# Fitting a minibinder to a mixed hydrophobic and charged surface

How can a binder cover oily side chains while accommodating the charges beside them? This site, on a target known simply as cytoplasmic protein, sets leucines and aromatic rings among arginines and lysines. No binder here has been made or tested; structures and binding effects alike are predictions.

Target sequence: MEFDYSLDFKHIDFRSSPELYRVGKGEQGVLLVEPYKSEILPYWRFKTPEIAKESSEKIYELFLNYLEQDDFVGADMARKFLQMGYTRSRRYANHKSGRKYKANPQKAGSEEAEKQARKEVLPLEVDPVKAESAAIFKEKWTLAKTNEKYLQLMKKHRQMYEQAK

Starting binder, 65 residues: MKSFDHPLILEELYEKAVKDGVLSEKEKKLMLSMIEKAKKGDYSSFTKEELAVYDYAFDHKFGGR

Computed backbone of the complex, before any changes:
Amino acid sequence: MEFDYSLDFKHIDFRSSPELYRVGKGEQGVLLVEPYKSEILPYWRFKTPEIAKESSEKIYELFLNYLEQDDFVGADMARKFLQMGYTRSRRYANHKSGRKYKANPQKAGSEEAEKQARKEVLPLEVDPVKAESAAIFKEKWTLAKTNEKYLQLMKKHRQMYEQAK
Amino acid sequence: MKSFDHPLILEELYEKAVKDGVLSEKEKKLMLSMIEKAKKGDYSSFTKEELAVYDYAFDHKFGGR
């Protein structure tokens, strides 16, 4: 069953109403599903390999804690944040720092300076720091998505809530 | 639909970037255009310029952390 983007995400507490949660594909809904977004996002960081290690370890700890509480939605949200750590770090590894321009055109201070800043497009090159961060997140994401209790809870959730009947 | 282009997410990115003063007037218009398209369910019409501003706003909110 596909992730339901039509829900009123501002007013749903998915801990209280897990029946509304759909796993979907990839990291769908990772920035929409409360209260788990607010609980996990403060720890989601990927700027350096050291930060990515601390972030991925903390988020994986939250994943295991959600599983211990039989909180499938929380566990699946933590898994999605680990996946997003990989996908965003991998994206930024292929685009130096993730920026298209060498300078922020808005902070240039004049229209002529903004035009000049836009002309200085950063070259496409691999950023080895972000590539290392991506590998760190991929390791934890793989541990989460292959966890036996997570897979059992996911099967139960789909059977209870994601069947057409 | 991409997980990052829901109207709520676009609005969060826009508000943070505007509060921090990091968008030009053109970039504000591009993000507001994306928000209006997303509210109508029209995710197939995002331009390359709109997607570039979206990625910048996303990096501004999250990528420096």

Each variant is compared with the parent sequence, the best design so far.

## Helices 1 and 3 and the terminal loops

Q: If you try F58→E in the binder, what do you anticipate for binding?

A: A predicted decline. In helix 3, F58 rests against target L31, W44 and R88. Glutamate probably suits that partly oily patch poorly, though the variant cannot be placed reliably enough to tell.

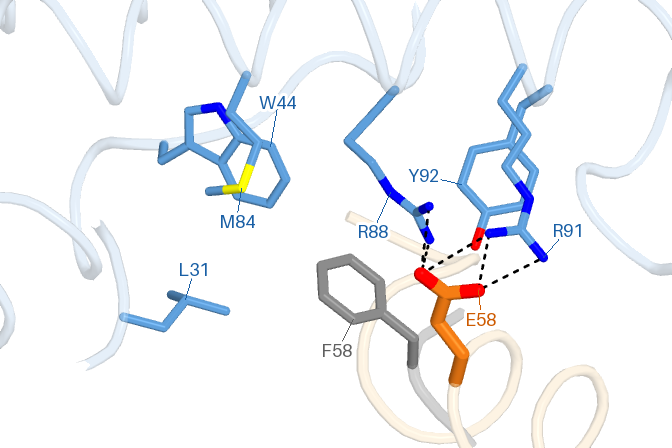
F58→E near target L31, W44 and R88, with the old side chain gray, the new orange and the target's residues blue. In every panel, a dashed line is a polar contact in that particular model; some don't hold up in repeat predictions, and the text doesn't count them.

Q: How would L8→P + I9→R + R65→H change the interaction?

A: It is predicted to weaken greatly. Binder L8 normally meets target K10, I9 meets target L31 and L32, and terminal R65 meets target R45. No dependable pose emerges. Proline may disturb helix 1 and arginine may be hard to bury, but the effects cannot be separated.

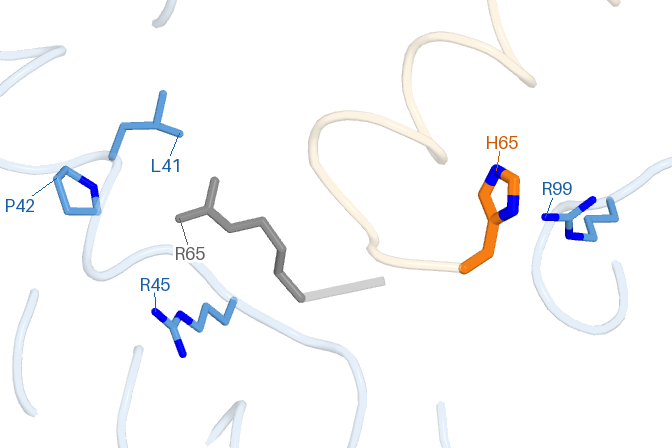
R65→H, overlaid on the earlier pose, near target L41, P42 and R45.

Q: Weaker or stronger: the binder with K2→S?

A: Neither, by prediction. Either side chain at this loop position only grazes target Y5, so little seems at stake. The parent sequence stays.

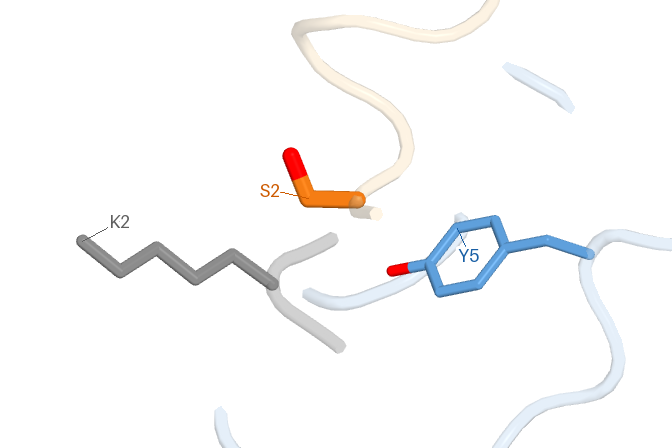
K2→S beside target Y5.

Q: How would you characterise the effect of D59→W?

A: Favourable: modelled binding improves. Aspartate in helix 3 lies against target Y92. Tryptophan keeps that contact, reaches target F46 and adds a backbone hydrogen bond with Y92. The pose shifts, bringing binder V22 and E27 into polar contact with target R99. The broad ring plausibly suits its aromatic neighbours, and W59 is carried forward.

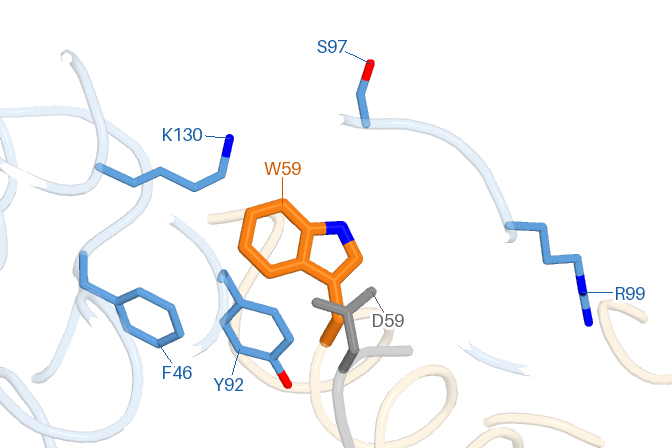
D59→W near target F46, Y92 and R99.

Q: Does F62→Y favour binding or disfavour it?

A: It favours predicted binding. Both rings sit against target L31, L41 and W44, while nearby binder F58 gains contact with target Y92. The contacts reveal no direct role for the hydroxyl. Y62 joins the parent sequence.

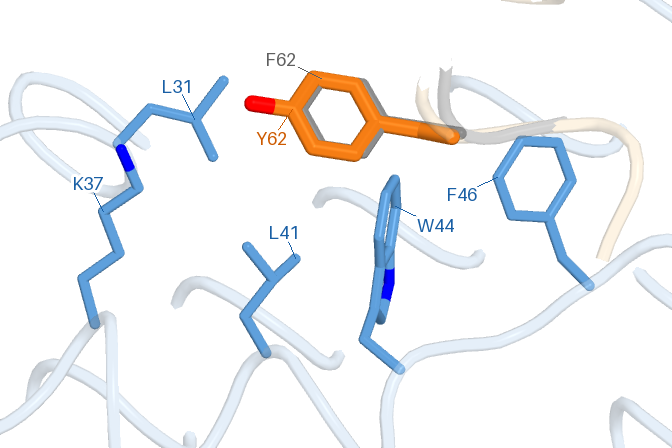
F62→Y near target L31, L41 and W44.

Q: Is F4→E + E12→L + W59→Q positive, negative or null for affinity?

A: Strongly negative, as computed. Loop residue F4 nestles among target E27, V30, L31, M84 and R88. Glutamate pairs with R88 but abandons the hydrophobic residues and approaches E27's negative charge. Binder position 12 loses its salt bridge to target K37, and position 59 its backbone hydrogen bond with target Y92. The pose shifts, and any of these changes could contribute.

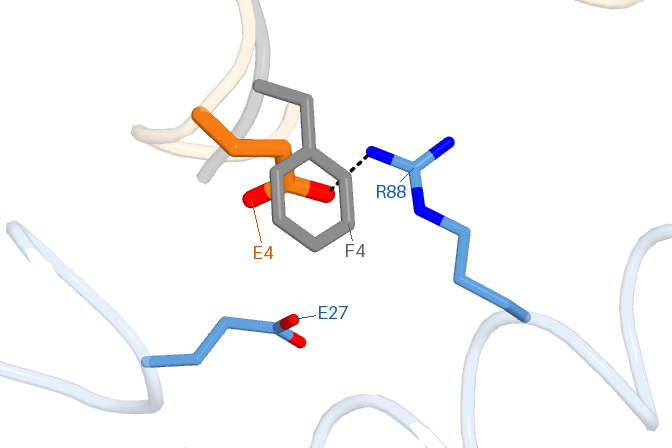
F4→E near target E27 and R88, with the old binder overlaid on the new pose.

## The far end of helix 3 and the loops

Q: What do you anticipate from G63→Y?

A: A decline in modelled binding. Glycine, late in helix 3, skims target F46 and K47; tyrosine presses against target F46 and K130. Added contact brings no benefit, perhaps because space is limited.

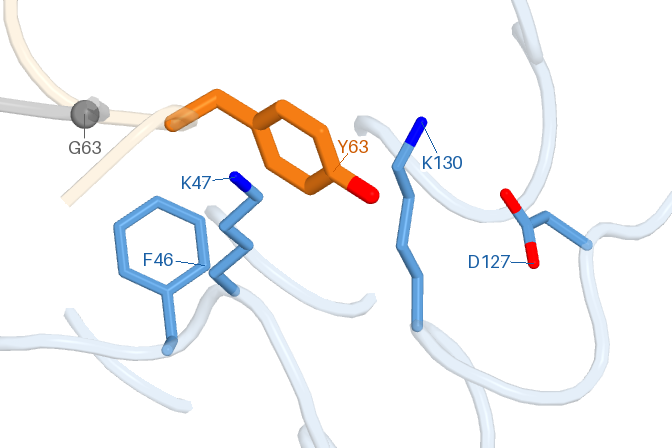
G63→Y near target F46, K47 and K130.

Q: How would Y54→D + F58→E change the interaction?

A: It is expected to weaken. Binder position 54 loses its hydrogen bond to target R88. In a shifted pose, E58 gains salt bridges to target R88 and R91 and a hydrogen bond to Y92, but leaves L31. Together with the earlier F58→E result, this suggests charge pairing cannot replace the ring.

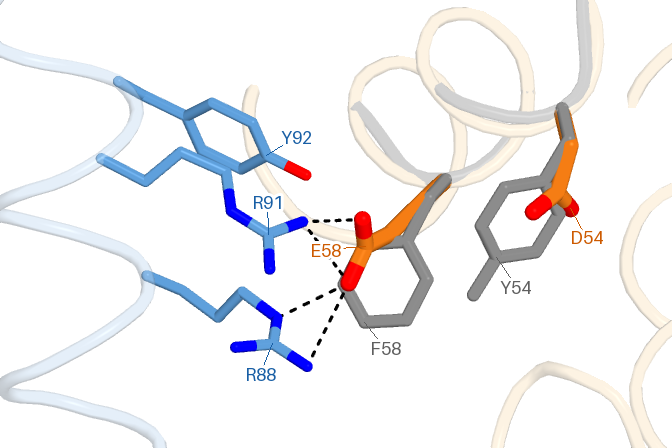
Y54→D + F58→E near target R88, R91 and Y92, with the old binder overlaid.

Q: Weaker or stronger: the binder with F4→S + R65→Y?

A: Much weaker, by prediction. Serine holds none of F4's contacts. At the other terminus, tyrosine removes a like-charge encounter with target R45 but forfeits arginine's hydrogen bonds to the backbone of target L41 and W44. Either end could account for the drop.

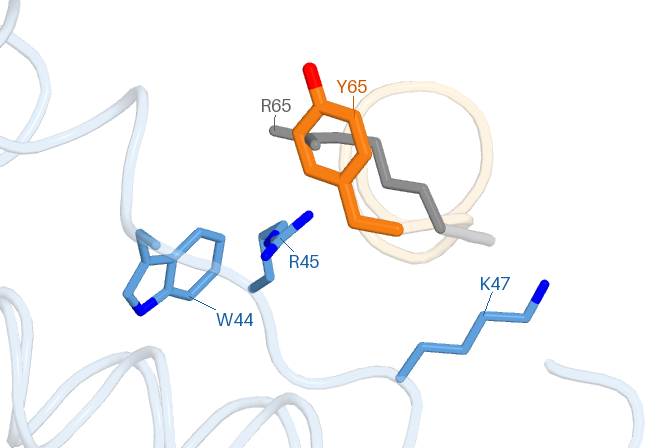
R65→Y near target W44, R45 and K47, with the old binder overlaid.

Q: How would you characterise F58→Y + Y62→I?

A: Very unfavourable: computed binding suffers badly. Both original rings touch target L31, and Y62 also covers target L41 and W44. A buried hydroxyl or a shorter, branched side chain might spoil the fit, but there is no trustworthy pose to check.

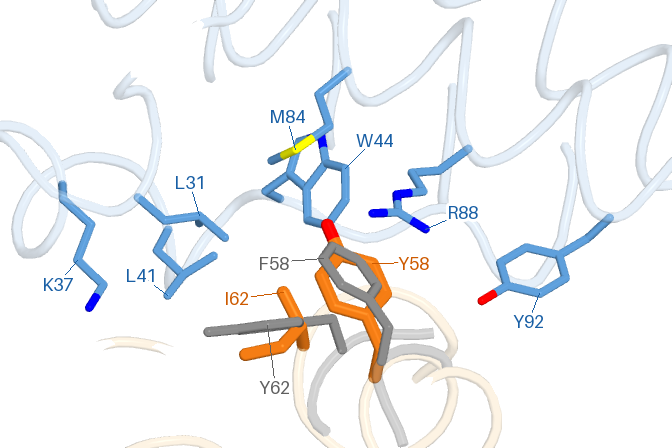
F58→Y + Y62→I near target L31, L41, W44 and R88.

## The target's arginine and leucine patches

Q: Does D55→E favour binding or disfavour it?

A: Neither, the prediction suggests. This helix 3 position keeps its salt bridges to target R88 and R91, while losing a backbone hydrogen bond with target Y92. Either acid appears adequate, and D55 stays.

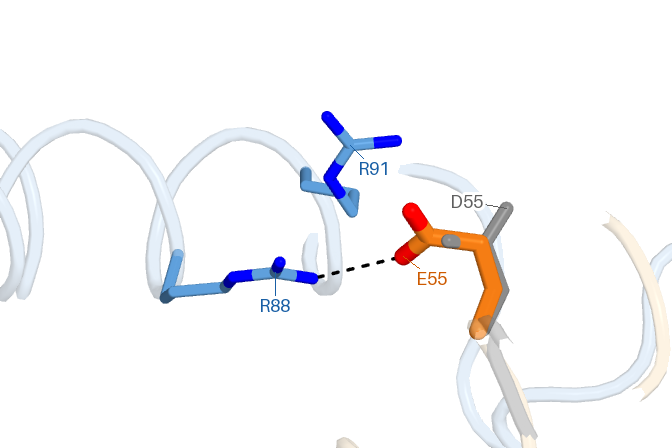
D55→E near target R88 and R91, with the old binder overlaid.

Q: Is D55→V positive, negative or null for affinity?

A: Negative, by prediction. Valine loses the salt bridges and merely brushes target Y92 and G98 as the pose shifts. Since glutamate is tolerated, the missing charge is the likely cause.

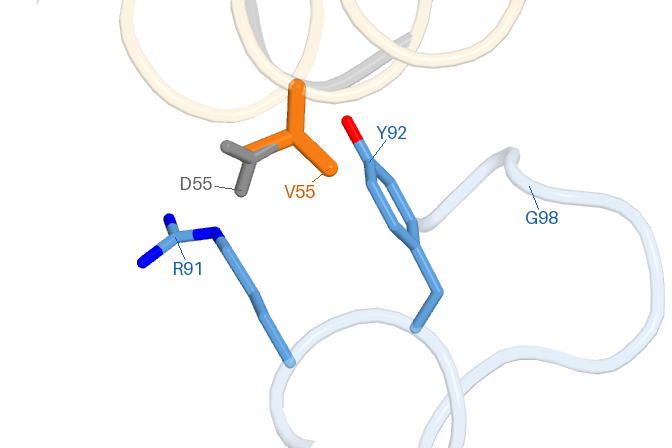
D55→V near target R91, Y92 and G98, with the old binder overlaid.

Q: If you try I9→N, what do you anticipate?

A: A steep predicted decline. Isoleucine in helix 1 covers target L31 and L32, whereas asparagine scarcely reaches L31. The pose moves, and binder F4 loses target E27, V30 and L31. Hydrophobic packing here probably helps seat the neighbouring loop too.

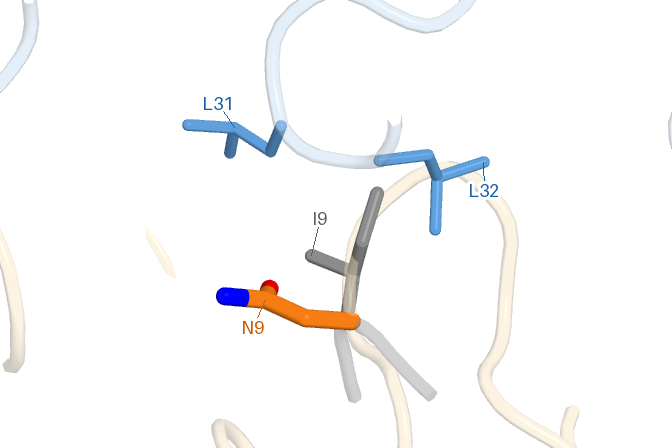
I9→N beside target L31 and L32.

## Helix 3 and the interface rim

Q: How would K2→S + D55→E + G64→K change the interaction?

A: It is predicted to strengthen, and all three substitutions are kept. Binder positions 2 and 64 still only graze target Y5 and K47, respectively, while E55 pairs with target R91 but here loses R88. The contacts do not explain the gain. K2→S and D55→E each look neutral alone, suggesting a role for K64 or the combination.

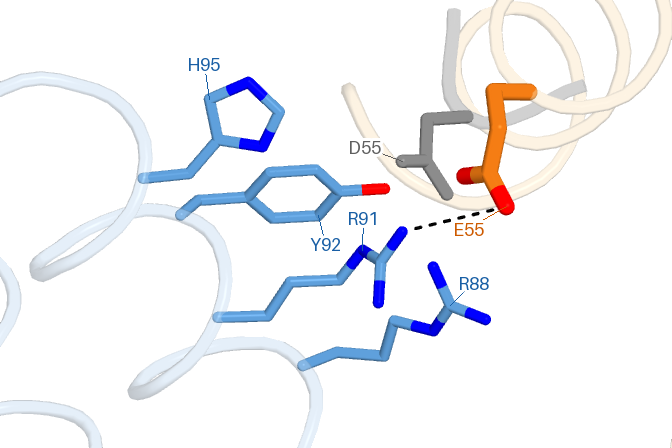
D55→E near target R88, R91 and Y92.

Q: Weaker or stronger: the binder with L51→K + Y54→K?

A: Stronger, as modelled, so both lysines enter the parent sequence. Neither helix 3 position holds a lasting target contact before or after. Binder F4 gains contact with target R88, so the benefit may be indirect.

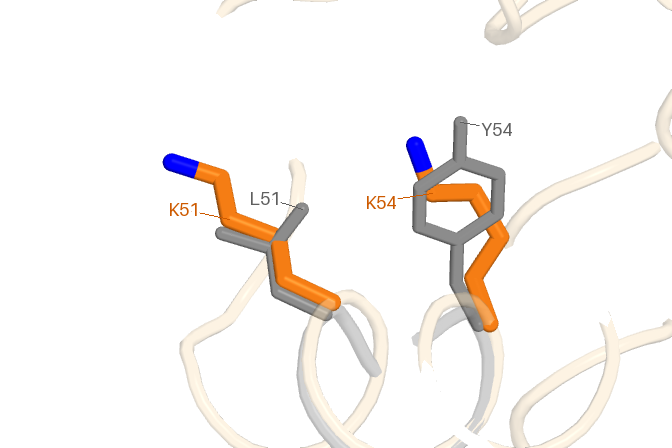
L51→K + Y54→K, with the old binder overlaid and no target residue close enough to draw.

Q: How would you characterise G63→L?

A: Very unfavourable for predicted binding. Glycine lightly touches target F46 and Y92; leucine pushes against both, plus W44 and R88. Binder E55 loses its salt bridge to target R91, and W59 its packing against target Y92. As with tyrosine here, bulk seems to interfere with the fit.

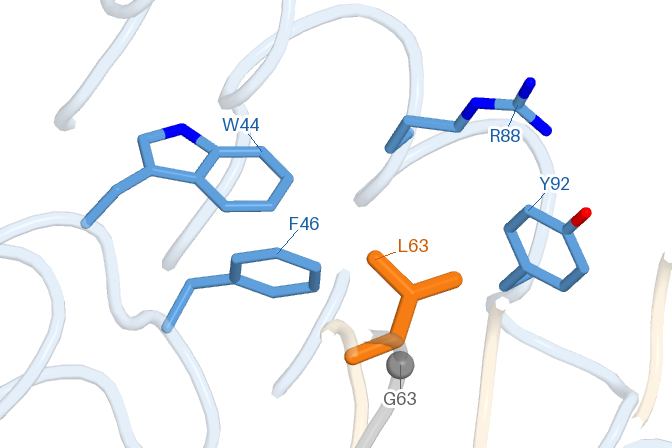
G63→L among target W44, F46, R88 and Y92.

Q: Does L8→F + A52→L + K64→R favour binding or disfavour it?

A: It disfavours computed binding. The target partners are unchanged: K10 and L32 for binder position 8, Y101 for 52, and marginally K47 for 64. Larger side chains find nothing new, but the contacts leave the decline unexplained.

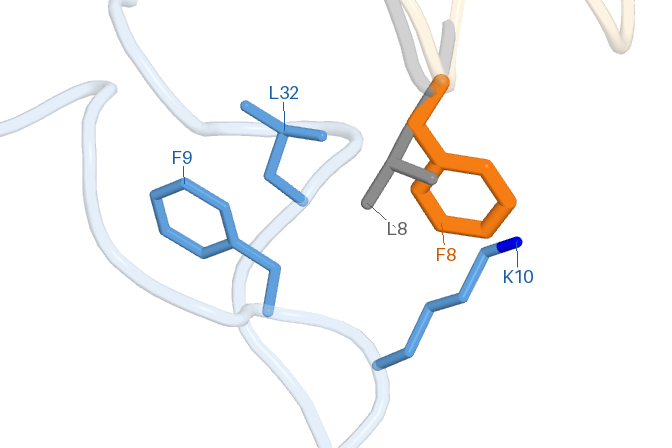
L8→F near target F9, K10 and L32.

Q: Is W59→D + Y62→F positive, negative or null for affinity?

A: Negative, by prediction. Aspartate gains a salt bridge to target R88 and a hydrogen bond to Y92, but surrenders tryptophan's contact with target S97 and G98. Binder position 62 keeps its partners. Reversing both substitutions gives a result consistent with their separate earlier gains.

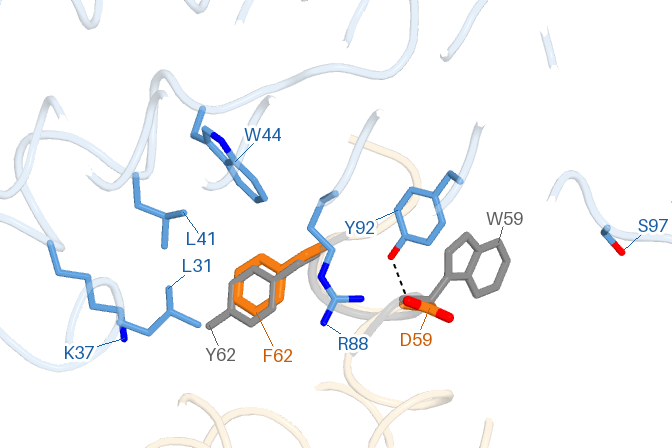
W59→D + Y62→F near target L31, W44, R88 and Y92.

## The whole interface

The best design carries K2→S + L51→K + Y54→K + D55→E + D59→W + F62→Y + G64→K. It is predicted to bind far better than the start, with a confidently modelled interface.

Final sequence: MSSFDHPLILEELYEKAVKDGVLSEKEKKLMLSMIEKAKKGDYSSFTKEEKAVKEYAFWHKYGKR

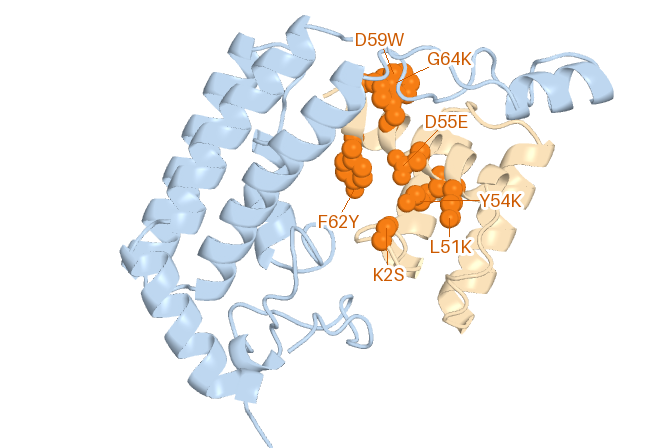
The final complex, with the target pale blue, the binder pale orange and side chains that differ from the start as orange spheres.

The predictions favour a hydrophobic cluster of binder F4, I9, F58 and Y62 around target L31, with tryptophan at binder position 59 against target Y92. They favour an acid at binder position 55 facing target R88 and R91, and glycine at 63. Binder E12 and R65 supply polar contacts, though their importance, like F4's, is never isolated. Lysines at binder positions 51, 54 and 64 are supported only within combined substitutions.

The predictions argue against a polar residue at binder position 9, an acid at 58, loss of charge at 55 and bulk at 63. On this surface, a new salt bridge appears to be poor compensation for a well-seated aromatic ring.